Antibody swaps against a STAS domain-containing protein

The target is a STAS domain-containing protein, or possibly one domain of it: MRVLIRIDAVEKSARVNVRGVVTPANIRALHVVCRRVAAKLPGYEIVVDLAHARVTAEAMDDLHEHARRSVVSSGIDESVTPCQLRIVDPPEILRIKENA

The starting antibody Fv, numbered sequentially along each chain, is: VH: EVKLLESGGGLVKPGGSLKLSCTASGITLSKNGMSWVRQIPEKRLEWVASIYTYSPPKYPDSVAGRFTISRDNVRNILYLQMSSLRSEDTALYYCARHVIFDYWGQGTLVTVSS VL: DIVMTQAAFSNPVTLGTSASISCRSTKSLLDSYGYQDLYWYLQKPGQSPQLLIYQANIRSSGVPNRFSSSGSGTDFTLRISRVEAEDVGVYYCAQDIHKRYTFGGGTKLEIK

Predicted structure:
Amino acid sequence: MRVLIRIDAVEKSARVNVRGVVTPANIRALHVVCRRVAAKLPGYEIVVDLAHARVTAEAMDDLHEHARRSVVSSGIDESVTPCQLRIVDPPEILRIKENA
Amino acid sequence: EVKLLESGGGLVKPGGSLKLSCTASGITLSKNGMSWVRQIPEKRLEWVASIYTYSPPKYPDSVAGRFTISRDNVRNILYLQMSSLRSEDTALYYCARHVIFDYWGQGTLVTVSS
Amino acid sequence: DIVMTQAAFSNPVTLGTSASISCRSTKSLLDSYGYQDLYWYLQKPGQSPQLLIYQANIRSSGVPNRFSSSGSGTDFTLRISRVEAEDVGVYYCAQDIHKRYTFGGGTKLEIK
């Protein structure tokens, strides 16, 4: 998995461009990148761009669930620094299907 | 405003089947993970099924092979199909939004008894 | 599966004082990225459970700041400062680090 970060100060966004294969085994590294970006760029939207990555179904659910928790954890009052995450999904041909 | 409403509970004999429904408003079930959680009144809570957007459903060993979670994305209804029911399945069944279970329904009672 | 353990009853407390409720897991809930998918719920008499705390230390929307959670790894504590009569109920801890949710047995908060 390879990650490149592009900052857009006009839109106040940080795009985390992901290449390679994303699985439950390596997804934790992506979480660390996103948290570091959020800490350095408060108030920015963080866009996790998977358009060119191969991603397992479990990793897809994990990323979307974390994005929802980050929006919730961006609560109004005494919670952690606000963090807005958005996920750009890979096309279906790049999604790795799980078999039962 | 998010509302979850369970229905379909009732009395059933051991070995029987029952299908529970959870009607959702204020959230879109096709975009949210959902779970069923059961409770013997004023006792332990037990997770029994989850449905995801991308992954296959998950179940604990206690119900695996007997329960099936599904949803109708057009009608925005979550289902739990229960079969081979046992007396230990007697409980109040809630639907809830995972990951954090921030929304719960009121529950529907399932009684498995002769 | 990860077992979550709670005492069935808290030490009784006087209204306006603090209460503590303990929760233990059989496996560490702390990952290398700092996430702890530990949750606290309150079930008031006759009601559905309601979320109090998620990710071990984040209050859900609308939860008063007199509720707080601490602990890491396998040992967690929910603290309630200035206990009020409306706080009576059963408190559950739960985890989902492997998407296989397990709940503690619940701790009933008792008022002297």

All structures and binding outcomes here come from prediction, and none has been measured.

1. Q: What do heavy-chain Y54I and light-chain S32T do to the starting design, the first baseline? A: The mutant is expected to be a weaker binder. The swaps replace an aromatic ring in CDR-H2 with a branched aliphatic group and add a methyl in CDR-L1. Neither design settles into a reliable pose on the target, so contacts cannot explain the difference.

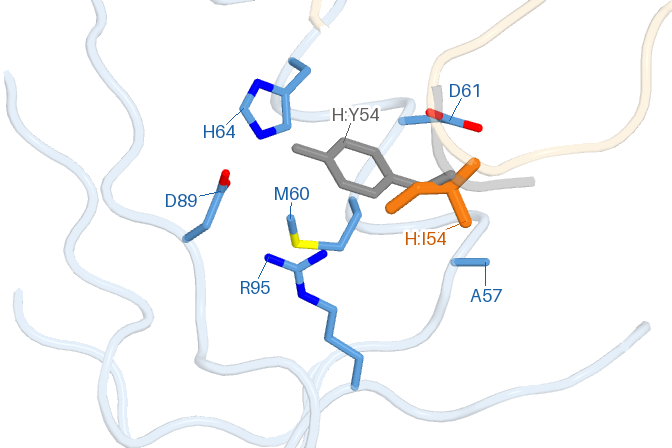
Heavy-chain Y54I with target A57, M60, D61, H64, D89 and R95; in the close-ups the old side chain is gray, the new one orange and the target's residues blue. Here and below, any dashes link polar atoms that lie close in one sampled model; the discussion ignores those that don't recur across predictions.

2. Q: How does the baseline take heavy-chain S55E and I100S? A: A weaker binder is expected. CDR-H2 gains a negative charge and CDR-H3 loses a hydrophobic side chain. With the pose still uncertain, neither swap can be singled out.

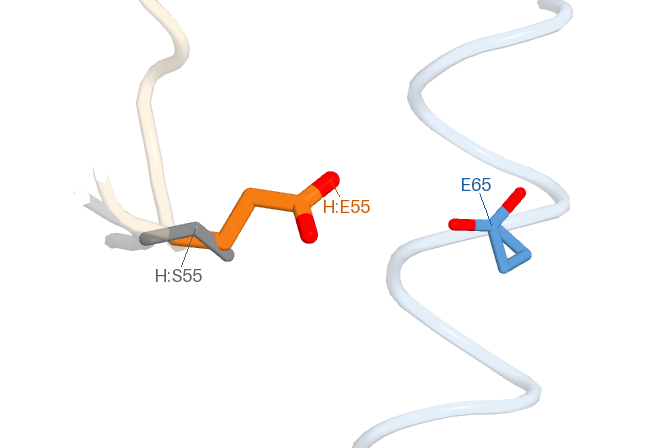
Heavy-chain S55E with target E65, the old binder laid onto the new pose.

3. Q: What about heavy-chain Y54R with S55Q? A: This pair is expected to make a weaker binder. It puts long, flexible polar side chains, one of them positive, at neighboring CDR-H2 positions. No dependable interface emerges to show why.

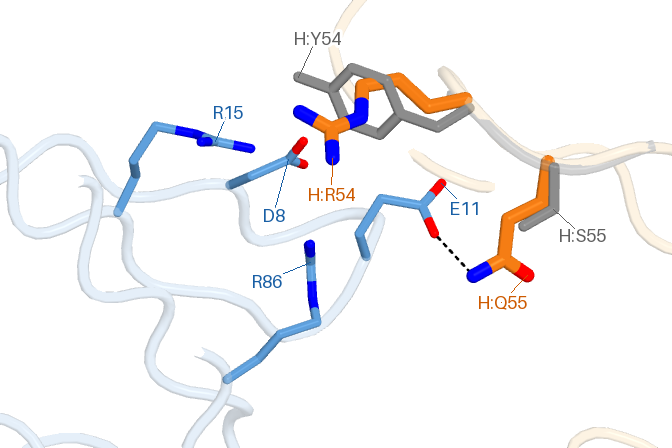
Heavy-chain Y54R and S55Q with target D8, E11, R15 and R86, the old binder laid onto the new pose.

4. Q: What happens with heavy-chain S55Y alone? A: The mutant is expected to be a weaker binder than the baseline. Tyrosine keeps a hydroxyl in this CDR-H2 position but mounts it on a bulky ring. The antibody's placement remains unresolved, leaving the cause open.

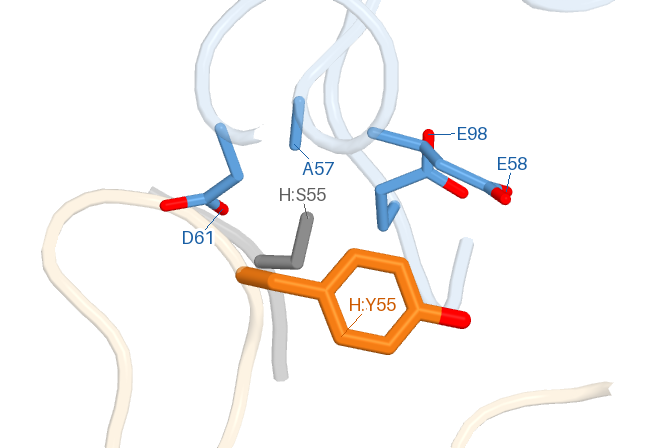
Heavy-chain S55Y with target A57, E58, D61 and E98.

5. Q: How do heavy-chain Y52E and light-chain Y39I fare? A: The expectation is a weaker binder. CDR-H2 trades a tyrosine for an acid, and CDR-L1 trades one for an aliphatic side chain. There are no trustworthy contacts to compare.

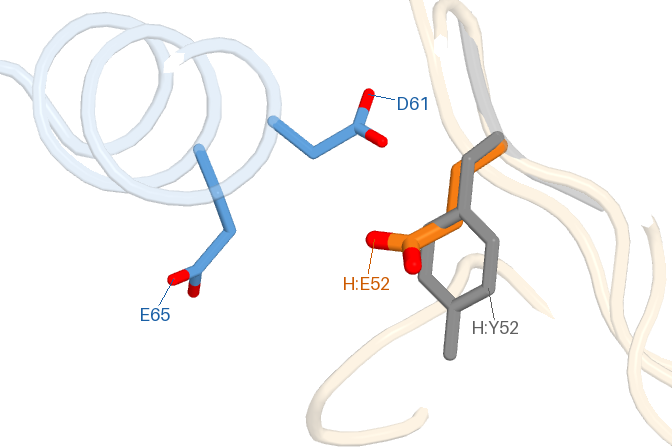
Heavy-chain Y52E with target D61 and E65.

6. Q: What does light-chain Y33L do? A: It is expected to give a weaker binder. Leucine keeps this CDR-L1 position hydrophobic while dropping the ring and hydroxyl. Without a settled pose, it is unclear which loss matters.

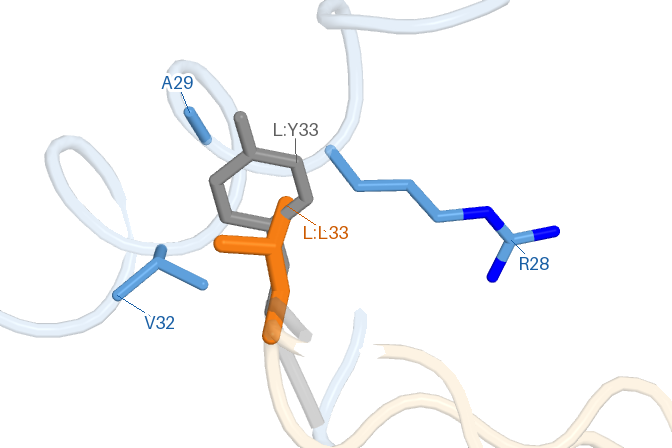
Light-chain Y33L with target R28, A29 and V32, the old binder laid onto the new pose.

7. Q: What comes of heavy-chain G33E with light-chain R59K? A: This mutant is expected to be a weaker binder. An acid replaces a flexible glycine in CDR-H1, while CDR-L2 keeps its positive charge. The model is too uncertain to supply a reason, and the starting design stays the baseline.

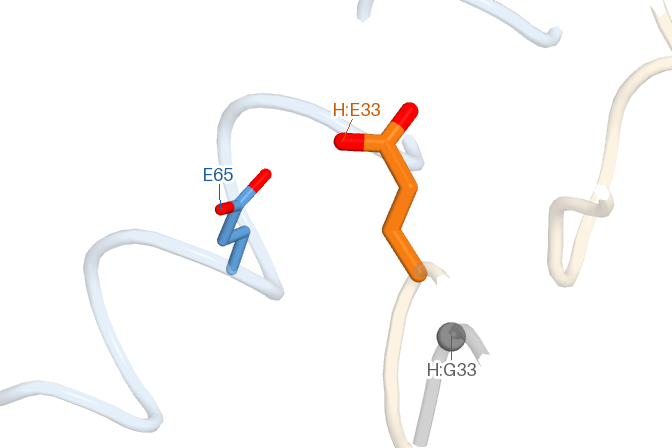
Heavy-chain G33E with target E65.

8. Q: How about heavy-chain S55R with light-chain D96Y? A: The mutant is expected to be a much stronger binder, and it becomes the baseline. A defined pose now appears. In CDR-H2, heavy-chain R55 lies against target D61, makes a backbone hydrogen bond to it and forms a salt bridge with target E65. In CDR-L3, light-chain Y96 rests against E65 and hydrogen-bonds to it.

This stretch of target helix is acidic, so adding a positive charge and replacing an aspartate with a neutral hydrogen-bond donor both plausibly suit it. The swaps arrive together, so neither can take the credit alone.

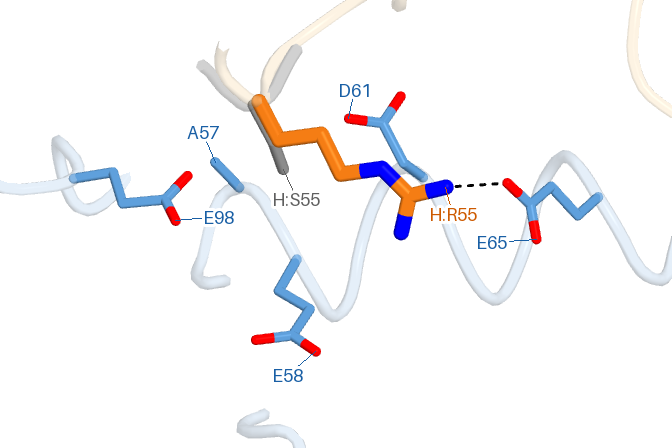
Heavy-chain S55R with target A57, E58, D61, E65 and E98.

9. Q: What follows from light-chain Y35W and Y96H? A: A weaker binder is expected, and the baseline stands. In CDR-L1, Y35 touches target H66, V71 and S73 and hydrogen-bonds to the V71 backbone. W35 lies against target H66 and R69 without that bond. Light-chain H96 holds no consistent contact, whereas Y96 both touches and bonds to target E65. Each swap removes a tyrosine hydroxyl, and the lost hydrogen bonds may account for the result.

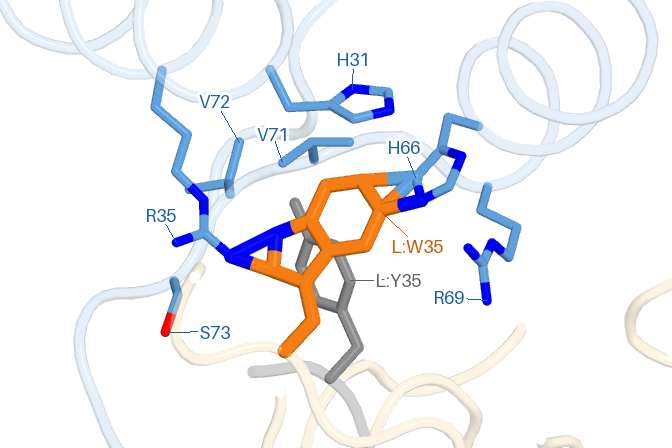
Light-chain Y35W with target H31, R35, H66, R69, V71, V72 and S73.

10. Q: How does the baseline respond to heavy-chain I100Y and light-chain Y33N? A: The mutant is expected to be a weaker binder. Light-chain Y33 lies against target R28, H31 and H66 and hydrogen-bonds to target D62, while the smaller N33 makes only a backbone hydrogen bond to R28. Heavy-chain I100 touches target R68, but Y100 touches R69 instead.

Elsewhere, heavy-chain R97 and V99 lose R68, and heavy-chain Y54 loses target R95. The interface seems to loosen around both chains, and either swap could be responsible.

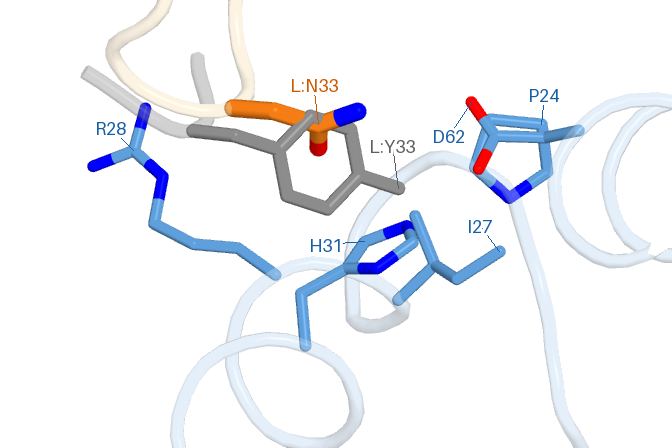
Light-chain Y33N with target P24, I27, R28, H31 and D62, the old binder laid onto the new pose.

11. Q: What do heavy-chain Y52E and light-chain D37E bring? A: They are expected to make a much weaker binder, and the pose becomes unreliable. In the baseline, heavy-chain Y52 just grazes target D61 and E65, so a glutamate there would probably face repulsion. Light-chain D37, in CDR-L1, forms a salt bridge with target R69, and lengthening it could upset that geometry. Neither explanation is tested separately.

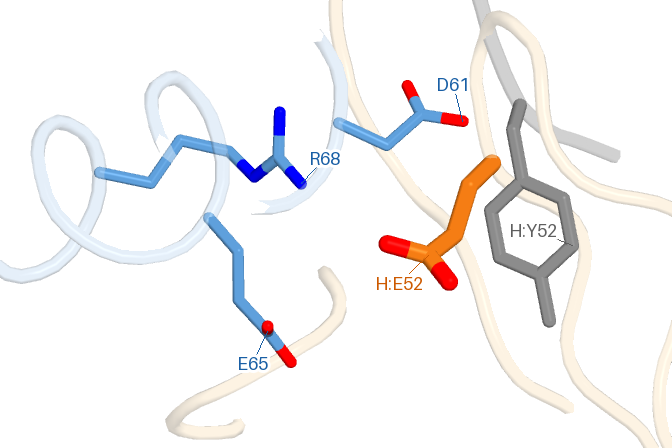
Heavy-chain Y52E with target D61, E65 and R68.

12. Q: What does heavy-chain G33P do on its own? A: The mutant is expected to be a stronger binder and takes over as the baseline. G33 has no lasting contact with the target, and P33 only brushes target R68. So light a touch hardly explains the gain. Proline restricts the backbone far more than glycine does, so it may help hold CDR-H1 in a suitable shape.

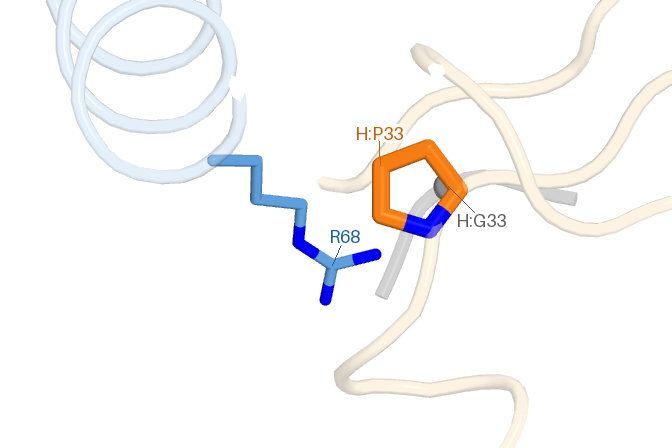
Heavy-chain G33P with target R68.

13. Q: Where does heavy-chain Y54W lead? A: It is expected to be about as strong a binder as the baseline, which keeps its tyrosine. Both rings sit against target A57, M60 and D61, and both residues make a backbone hydrogen bond to D61. Tryptophan gives up the contact with target R95 and the hydrogen bond to target D89, but reaches target H64, while heavy-chain Y52 settles against D61. The gains and losses appear to cancel, suggesting that either large aromatic fits here.

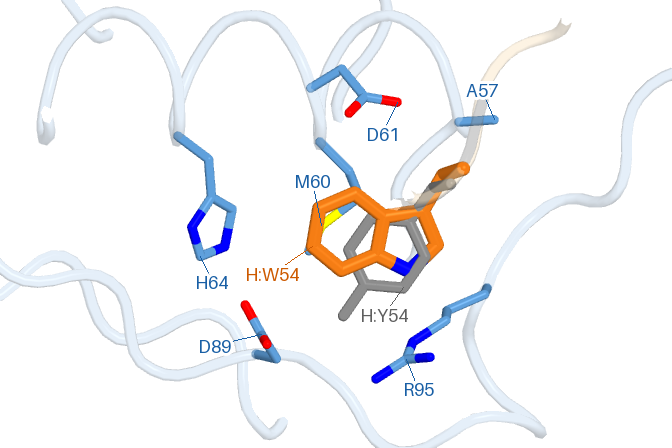
Heavy-chain Y54W with target A57, M60, D61, H64, D89 and R95.

14. Q: What is the effect of heavy-chain V99Q with light-chain Y33M? A: The mutant is expected to be a much weaker binder. In CDR-H3, V99 nestles against target E65, R68 and R69, whereas Q99 keeps only R69, and neighboring heavy-chain H98 loses its packing on E65. Light-chain M33 still touches target H31 but lacks Y33's hydrogen bond to target D62 and its backbone hydrogen bond to target R35.

A new salt bridge between light-chain D31 and R69 evidently does not compensate. Both edited sites lose contacts, so this mutant alone cannot separate their effects.

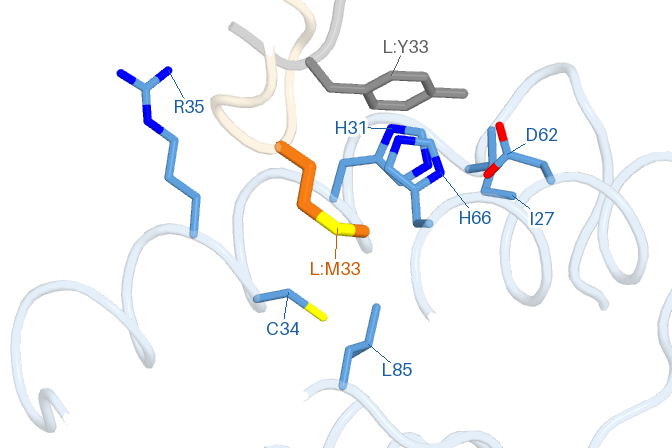
Light-chain Y33M with target I27, H31, C34, R35, D62, H66 and L85.

15. Q: What if light-chain Y33M is paired with heavy-chain R55S? A: A stronger binder is expected, and this becomes the baseline. Light-chain M33 gives up the tyrosine's hydrogen bonds but now fits against target H31, C34, H66 and L85, a partly nonpolar patch that plausibly suits a flexible methionine.

Heavy-chain S55, the original residue, loses the salt bridge that R55 makes with target E58 in the preceding baseline. It keeps the backbone hydrogen bond to target D61, adds another hydrogen bond to it, and touches target A57 and E58. Heavy-chain K58 takes up the salt bridge with E58, while heavy-chain P33 and Y52 close in on target R68 and D61, respectively. Heavy-chain N32 loses a hydrogen bond to R68, but heavy-chain R97 is no longer close to that like charge.

The credit cannot be divided between the swaps, though arginine at heavy-chain 55 is evidently dispensable in this setting.

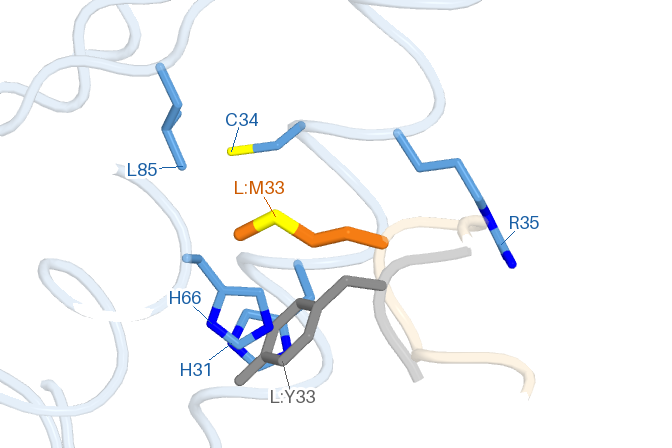
Light-chain Y33M with target H31, C34, R35, H66 and L85, the old binder laid onto the new pose.

16. Q: How do heavy-chain V99Q and light-chain N57S turn out? A: The mutant is expected to be a weaker binder. Heavy-chain V99 touches target E65 and R69, but Q99 retains only E65. Light-chain 57, in CDR-L2, has no stable target contact with either side chain. The pose shifts, and the heavy chain loses S55's contact with target A57, K58's salt bridge with target E58 and H98's packing on E65.

Both mutants carrying V99Q are expected to be weaker binders, which makes it the likelier cause, though it is never tried alone. Compact valine may fit the nonpolar stems of these charged side chains better than glutamine does.

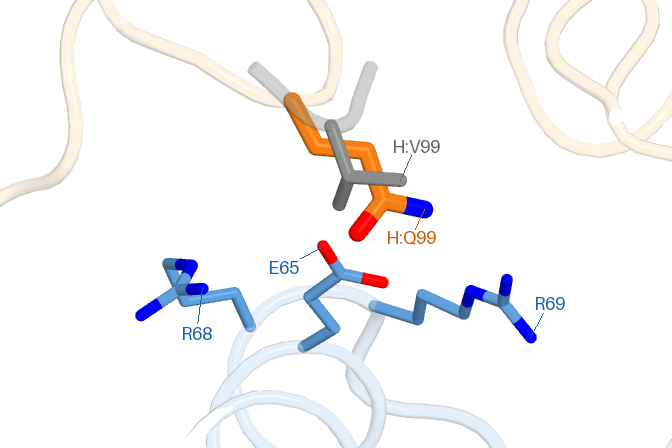
Heavy-chain V99Q with target E65, R68 and R69.

The best design overall is mutant 15, which carries heavy-chain G33P and light-chain Y33M and D96Y, with serine restored at heavy-chain 55. It has a confidently modelled interface and is expected to be a much stronger binder than the start.

Its sequence is: VH: EVKLLESGGGLVKPGGSLKLSCTASGITLSKNPMSWVRQIPEKRLEWVASIYTYSPPKYPDSVAGRFTISRDNVRNILYLQMSSLRSEDTALYYCARHVIFDYWGQGTLVTVSS VL: DIVMTQAAFSNPVTLGTSASISCRSTKSLLDSMGYQDLYWYLQKPGQSPQLLIYQANIRSSGVPNRFSSSGSGTDFTLRISRVEAEDVGVYYCAQYIHKRYTFGGGTKLEIK

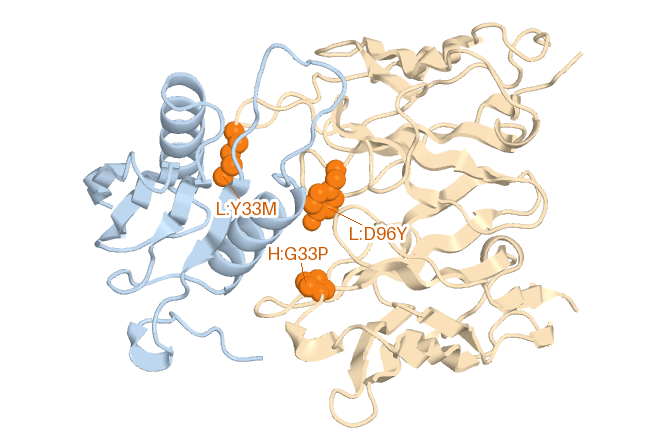
The whole final complex, with the target pale blue, the binder pale orange and the side chains that differ from the start as orange spheres.

For this target, the predictions favor a binder that follows the helical stretch from target A57 to R69. At its acidic end, they favor a large aromatic at heavy-chain 54 against target A57, M60 and D61, hydrogen bonds to D61 from heavy-chain T53, Y54 and S55, and heavy-chain K58 opposite target E58. Target E65 is best met by hydrogen-bonding rings, light-chain Y96 and heavy-chain H98, with light-chain K99 forming salt bridges to it and to target D62.

Around target R68 and R69, the predictions favor proline at heavy-chain 33, aliphatic side chains at heavy-chain 99 and 100, and light-chain D37 to pair with R69. Light-chain Y35 supplies hydrogen bonds to target H66 and R69, and methionine at light-chain 33 covers the patch formed by target H31, C34, H66 and L85.

The predictions argue against an acid at heavy-chain 52 or light-chain 96 near the target's carboxylates, glutamine at heavy-chain 99, and giving up the tyrosines at light-chain 35 and 96. These cautions rest on paired swaps, so each is an inference.